# Swap by swap: a minibinder against a MafI family immunity protein

The target was a MafI family immunity protein from Bacillales.

Target sequence: MYPNQSQNIIRIVKETSGMPKKDMDIIFELLDHNEWGVALEHLCSTIIEERIIIQRDVFEAIKKIGELMEMDPNIWSQLIHLIQ

Starting minibinder sequence: MSEEERKAYEEALKKYEEVRKNIEETAKLLEKVDSEEAKELKAKLDKIKKRLDEAAEKLKKEPVNKNHLSLGRLLRRGAVTIGRGLGVVAEAAQ

Structure prediction before any mutation:
């Protein structure tokens, strides 16, 4: 059984400056309903559309979560262009 | 447009129509619930429906990745808010 990634996603959301409150609320609601993959997808699409600059460790954490859940790499691949 | 891109476009619009319909149905149910939470959720659903219509229109005019992302985010916001609304309706029925 894969480990629960909720705490890791919550940490990333809280550490990501510039995340709109509505999108934070959506992510937390998805996590409360065990929709971890959909929550990660929402996190990534929000960072991309809002053009939020992220640190390398945030990108690597997102990538690791997505890989552990065997998700399509295209979900996070564009984030590489937003690393400071 | 590639065949893969056309299929993604058609799936996105199909999902949009589904979520839009579910928003309307949930909002009608929330109208019958006499609570501030129900009023708040109905107002959120009405706003999301308007934003979904605008995002779907943009996608129809220019089916590029940016517009797919924007519609997708709104679809997920809609789905979450529908779920909360149905929860409020179910609580009121008990």
């Amino acid at each position: 059984m894969y480990p629960n990634q909720s705490q890791n996603i919550i940490r990333i959301v809280k550490e990501t400056s510039g995340m709109p409150k509505k999108d934070m609320d959506i992510i937390f609601e998805l996590l409360d309903h065990n929709e971890w993959g959909v929550a990660l997808e929402h996190l990534c699409s929000t960072i991309i559309e809002e053009r939020i600059i992220i640190q390398r460790d945030v990108f690597e954490a997102i990538k690791k979560i997505g890989e552990l859940m065997e998700m399509d790499p295209n979900i996070w691949s564009q984030l590489i262009h937003l690393i400071q | 447009m590639s065949e893969e891109e056309r299929k993604a476009y058609e799936e996105a619009l199909k999902k949009y129509e589904e979520v839009r319909k579910n928003i309307e149905e949930t909002a009608k149910l929330l109208e019958k619930v006499d609570s501030e939470e129900a009023k708040e959720l109905k107002a959120k659903l009405d706003k999301i429906k308007k934003r979904l219509d605008e995002a779907a229109e943009k996608l129809k005019k220019e089916p590029v990745n940016k517009n797919h992302l924007s519609l997708g985010r709104l679809l997920r916001r809609g789905a979450v808010t529908i779920g909360r609304g149905l929860g409020v309706v179910a609580e009121a029925a008990q």

All structures and effects described here came from computed models and interface scoring, with nothing measured in the lab.

## Step 1: R73H

Swapping the binder's R73, in helix 3, for histidine lowered predicted affinity. Histidine is shorter than arginine and mostly uncharged at neutral pH, but neither version could be placed reliably on the target, so no particular contact could be blamed. The starting design remained the baseline.

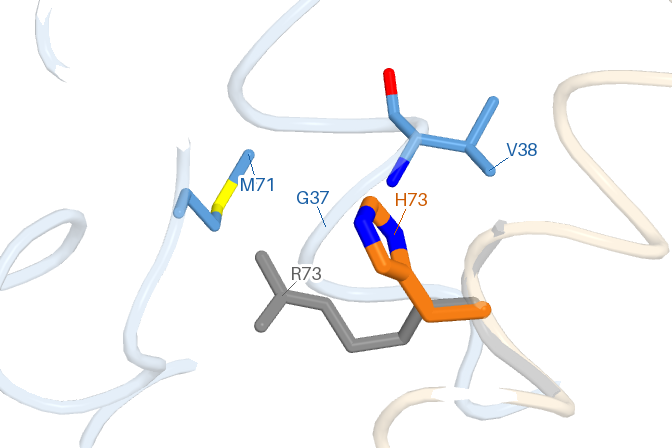
R73H near target G37, V38 and M71, with the old binder laid onto the new pose (in close-ups, the old side chain is gray, the new one orange and target residues blue). Dashes in these pictures mark polar contacts in a single prediction; the text goes by what most predictions agree on, which may be fewer bonds.

## Step 2: R73L

Leucine at the same position was inferior to the baseline by the score. The swap traded a long, positive side chain for a branched hydrocarbon that cannot form hydrogen bonds. The binding mode was uncertain before and after, and the swap was dropped.

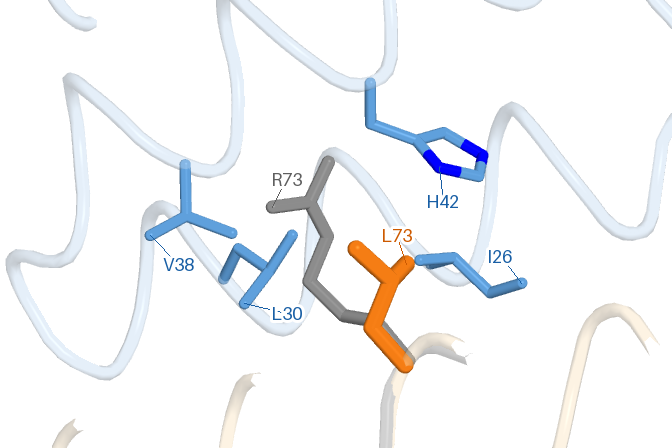
R73L with target I26, L30, V38 and H42, the old binder superimposed on the new pose.

## Step 3: L69F and R73L

With L69F and R73L together, the modelled interaction got weaker. The two positions lie about a turn apart on helix 3, so the pair put a larger hydrophobic patch on that face of the binder. No dependable docking arrangement emerged to explain the result, and neither swap was kept.

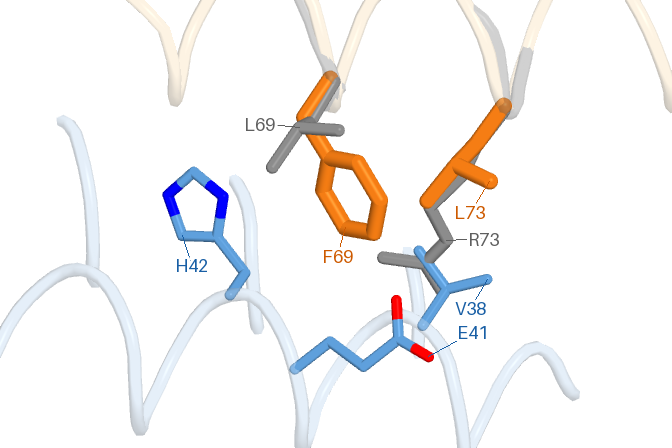
L69F and R73L beside target V38, E41 and H42, with the old binder laid onto the new pose.

## Step 4: L69N

L69N left predicted affinity about the same. Asparagine is close to leucine in size but polar. Since the binder's placement was unresolved with either residue, the tie said little about what position 69 would need in a well-formed interface. The baseline kept its leucine.

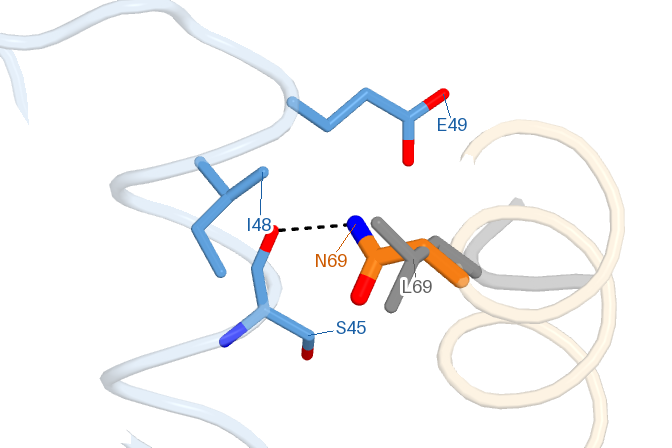
L69N shown with target S45, I48 and E49.

## Step 5: R73Y

R73Y was predicted to weaken binding. Tyrosine offered an aromatic ring and a hydroxyl in place of the positive charge, but the model still gave no trustworthy contacts to interpret. The starting sequence stayed as the baseline.

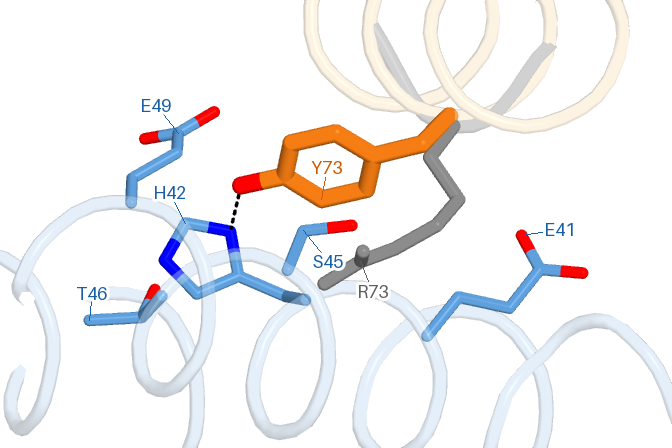
R73Y among target E41, H42, S45, T46 and E49, with the old binder overlaid on the new pose.

## Step 6: R73K

R73K made the modelled interaction far stronger, and this variant became the baseline. Where the arginine version had no reliable placement, the lysine version settled into a defined site. Binder K73 formed salt bridges with target D23 and E49, lay against H42 and S45, and hydrogen-bonded to T46.

A site with two carboxylates and a hydroxyl suits lysine's compact ammonium group on its flexible stem. Histidine, leucine and tyrosine lack a dependable positive charge, which may be why they did not help. Arginine has that charge, however, so the size and geometry of the charged tip probably mattered too.

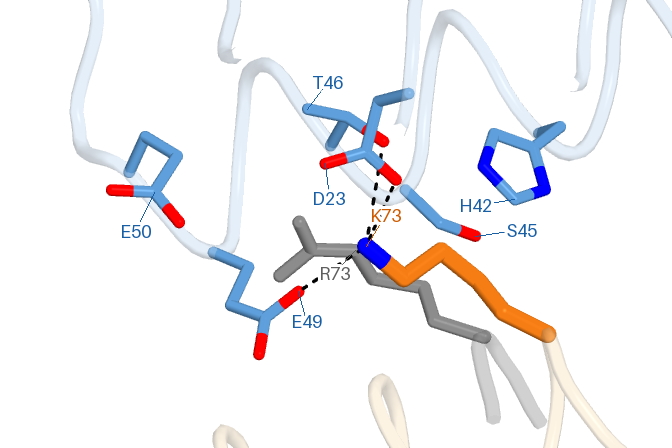
R73K surrounded by target D23, H42, S45, T46, E49 and E50.

## Step 7: V64T

Predicted affinity was lower with V64T, in the binder loop leading into helix 3. Neither valine nor threonine made a consistent contact with the target, so the contacts did not explain the loss. Replacing a methyl with a hydroxyl might have disturbed the loop's own packing. Valine was retained.

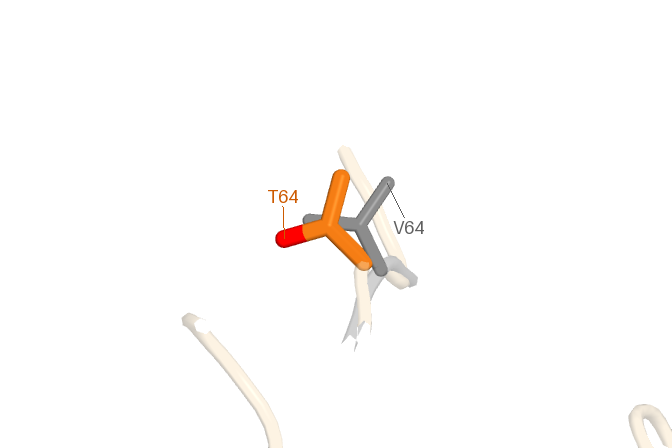
V64T on the binder, with no target residue near enough to draw.

## Step 8: K44N and K73Y

The combination of K44N in helix 2 and K73Y in helix 3 was far inferior by the score. In the baseline, binder K44 had paired with target E29, while K73 bridged target D23 and E49. With both positive charges gone, the binder could no longer be docked with confidence.

Losing K73 was the likelier cause, given how tyrosine had fared there in step 5, but the double swap could not separate the two effects. Both lysines stayed.

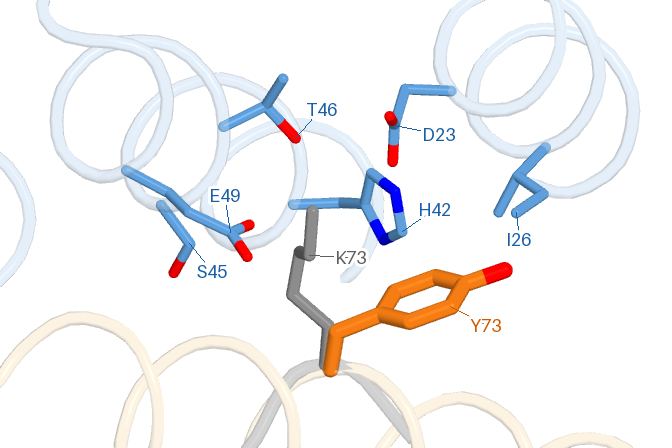
K73Y near target D23, I26, H42, S45, T46 and E49, with the variant laid onto the earlier design's pose.

## Step 9: L69M and R76K

Together, L69M and R76K were predicted to weaken binding greatly. Binder L69 had rested against target S45, I48 and E49. Binder R76, further along helix 3, had lain along target E41, formed a salt bridge with it and hydrogen-bonded to S45. After the swaps, the binding mode became uncertain.

Both changes look conservative, since methionine is still hydrophobic and lysine still positive. The result suggested that side-chain shape mattered at one or both positions, without showing which. The baseline was unchanged.

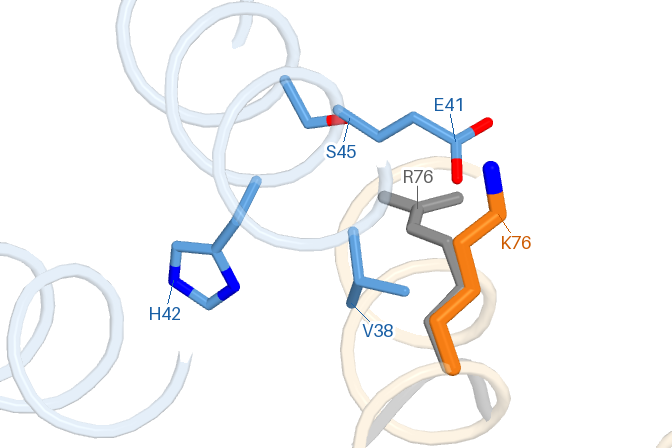
R76K beside target V38, E41, H42 and S45, with the variant superimposed on the earlier design's pose.

## Step 10: K47E and N65Q

Predicted affinity was higher with K47E and N65Q, and both entered the baseline. Binder position 47, in helix 2, had no lasting target contact as either lysine or glutamate. At the start of helix 3, N65 had only grazed target I48 and Q78, whereas Q65 formed a hydrogen bond to Q78.

Glutamine's extra methylene plausibly brought its amide within reach. Still, the swaps were not tried separately, and the charge reversal at 47 could have contributed indirectly.

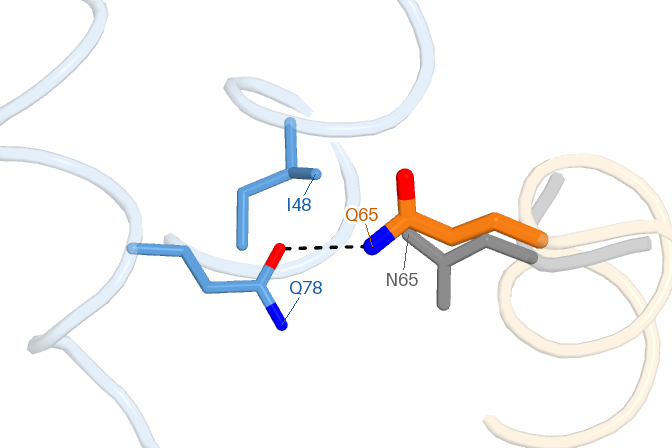
N65Q shown with target I48 and Q78.

## Step 11: R76E

The modelled interaction got much weaker with R76E. In this baseline, binder R76 sat against target E41 and donated a hydrogen bond to S45, while the glutamate variant had no reliable placement. A carboxylate here would have faced the negative charge of target E41, making repulsion a reasonable explanation. The swap was discarded.

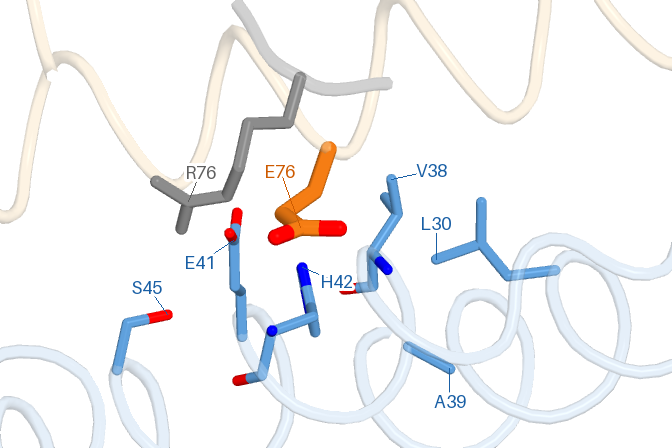
R76E with target L30, V38, A39, E41, H42 and S45.

## Step 12: R76Q

R76Q gave a far lower predicted affinity than the baseline. The glutamine still contacted target E41 and hydrogen-bonded to it, but arginine's bond to target S45 was gone.

Because a neutral residue also fared badly, repulsion was probably only part of the trouble with glutamate. Arginine's length, positive charge and multiple hydrogen-bond donors seemed to let it engage both target residues at once. R76 was kept.

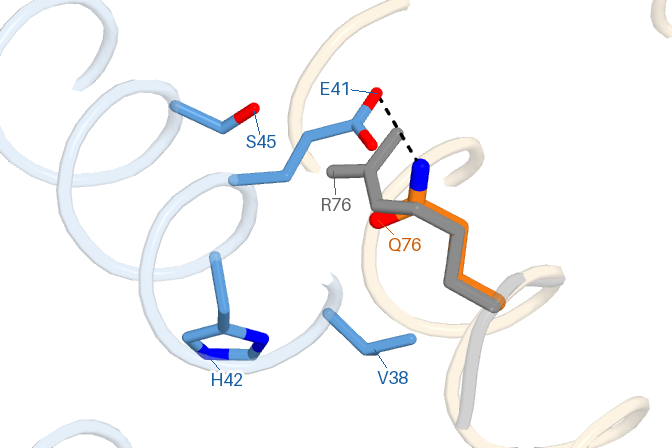
R76Q next to target V38, E41, H42 and S45.

## Step 13: R84Y

Replacing binder R84, in the later part of helix 3, with tyrosine was predicted to weaken binding sharply. Arginine had formed a salt bridge with target E29 and had both leaned on and hydrogen-bonded to target H33. Tyrosine preserved only the packing against H33. Surface contact alone apparently could not replace the polar interactions, and arginine stayed.

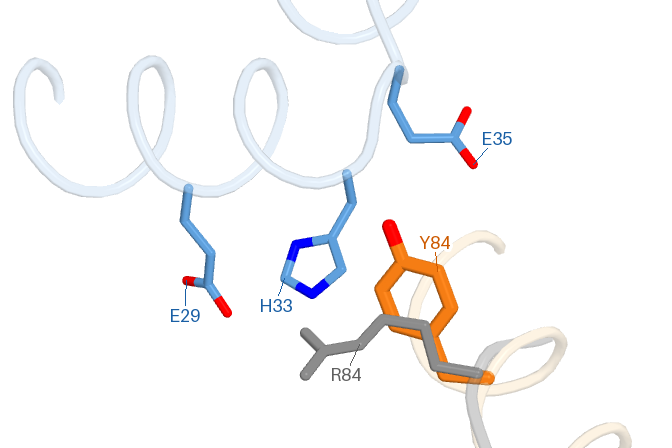
R84Y near target E29, H33 and E35.

## Step 14: R51D

R51D, in helix 2, was superior by the score and was carried forward. Binder R51 had made no persistent target contact, but D51 formed a salt bridge with target K22. Elsewhere, binder K44 gained packing against target E29, and binder R77 gained a salt bridge to that same glutamate.

Although much of this target surface is acidic, K22 offers a local positive charge. Giving it an acidic partner may have removed a repulsion and helped seat the neighbouring binder residues.

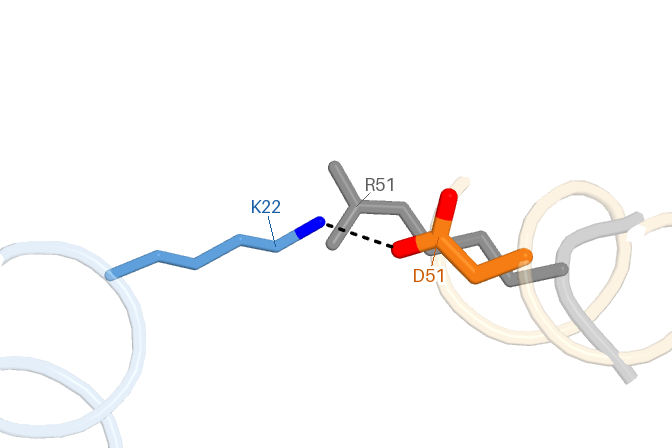
R51D shown with target K22.

## Step 15: R77Y

With R77Y in helix 3, the modelled interaction got stronger, giving a new baseline. Binder R77 had touched target I26 and formed a salt bridge with E29. Y77 spread across target I26, E29 and L30 and made a hydrogen bond to E29.

The ring likely suited the hydrophobic patch formed by I26 and L30, while the hydroxyl could keep a polar link to the glutamate. The same substitution had been costly at binder position 84, where tyrosine picked up no new partners in return for the lost salt bridge.

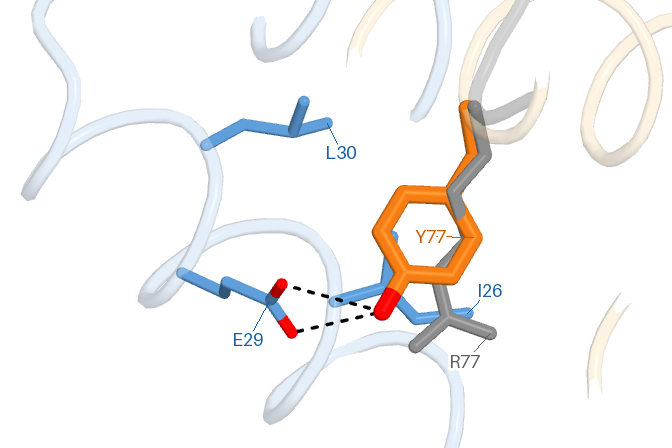
R77Y alongside target I26, E29 and L30.

## Step 16: K44H and K73R

Predicted affinity fell steeply with K44H and K73R, so neither was adopted. Binder H44 made only a hydrogen bond to target E29, where lysine had supplied packing and a salt bridge. Binder R73 retained the bridges to target D23 and E49 and the contacts with H42, S45 and T46, and even added hydrogen bonds to S45, including its backbone.

Its neighbours changed, though. Binder L69 and R76 both lost their contacts with target S45, while binder K66 gained packing against target E49. The bulkier arginine may have competed with them for S45, which would fit the preference for lysine in step 6, but K44H could share the blame.

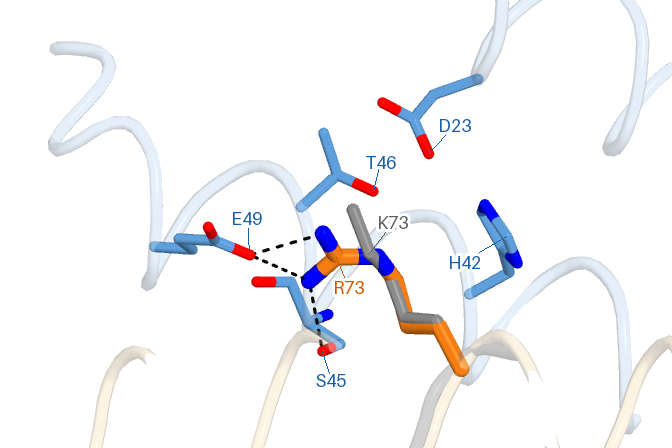
K73R among target D23, H42, S45, T46 and E49.

## Step 17: Y77G

Y77G was far inferior to the baseline by the score and was rejected. Glycine kept none of tyrosine's contacts with target I26, E29 and L30. The loss also spread: binder K44 no longer nestled against target E29, nor binder K73 against target T46. Removing the ring probably left the hydrophobic patch uncovered, and glycine's flexibility may also have loosened helix 3.

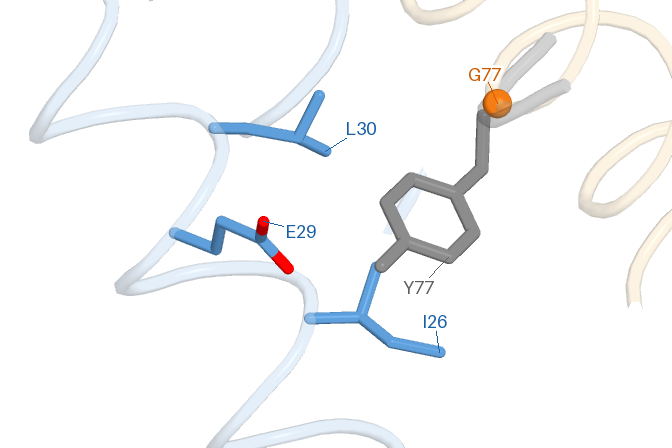
Y77G with target I26, E29 and L30.

## The design with K47E, R51D, N65Q, R73K and R77Y

The best design overall was the baseline from step 15. Its predicted affinity was far higher than that of the start, and its interface was modelled with confidence.

Final sequence: MSEEERKAYEEALKKYEEVRKNIEETAKLLEKVDSEEAKELKAKLDEIKKDLDEAAEKLKKEPVQKNHLSLGKLLRYGAVTIGRGLGVVAEAAQ

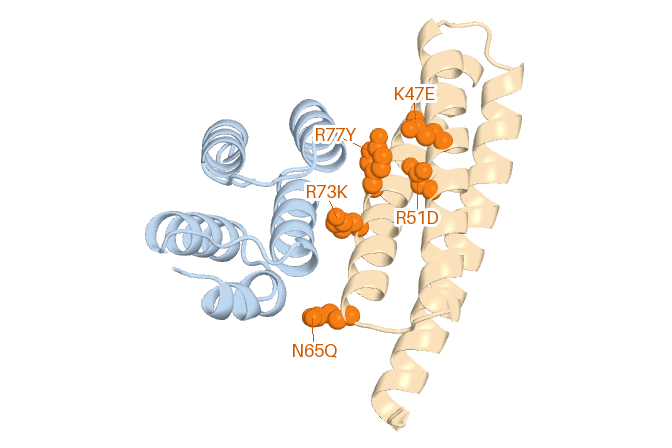
The whole final complex, with the target pale blue, the binder pale orange and side chains that differ from the start as orange spheres.

## What this target wanted from a binder

The predictions favored an interface carried mainly by binder helix 3, with positive side chains facing the target's acidic residues. Lysine at 73 was central, bridging target D23 and E49. Arginine was preferred at 76, for target E41 and S45, and at 84, for target E29 and H33. Tyrosine suited position 77, over target I26 and L30.

Around these, binder L69 contacted target S45, I48 and E49, and binder Q65 reached target Q78. On helix 2, the favored design paired K44 with target E29 and D51 with target K22. Other contacts were never varied, so their preferences remained open: binder K66 with target E49 and E50, binder S70 with target E49, and binder V80 with target L30, E35 and V38.

The predictions argued against every alternative to lysine tried at binder position 73, including arginine, as well as glutamate or glutamine at 76, tyrosine at 84, glycine at 77 and threonine at loop position 64. Overall, they favored matching each local charge on the target with a side chain of suitable reach and shape, while keeping its hydrophobic patch covered.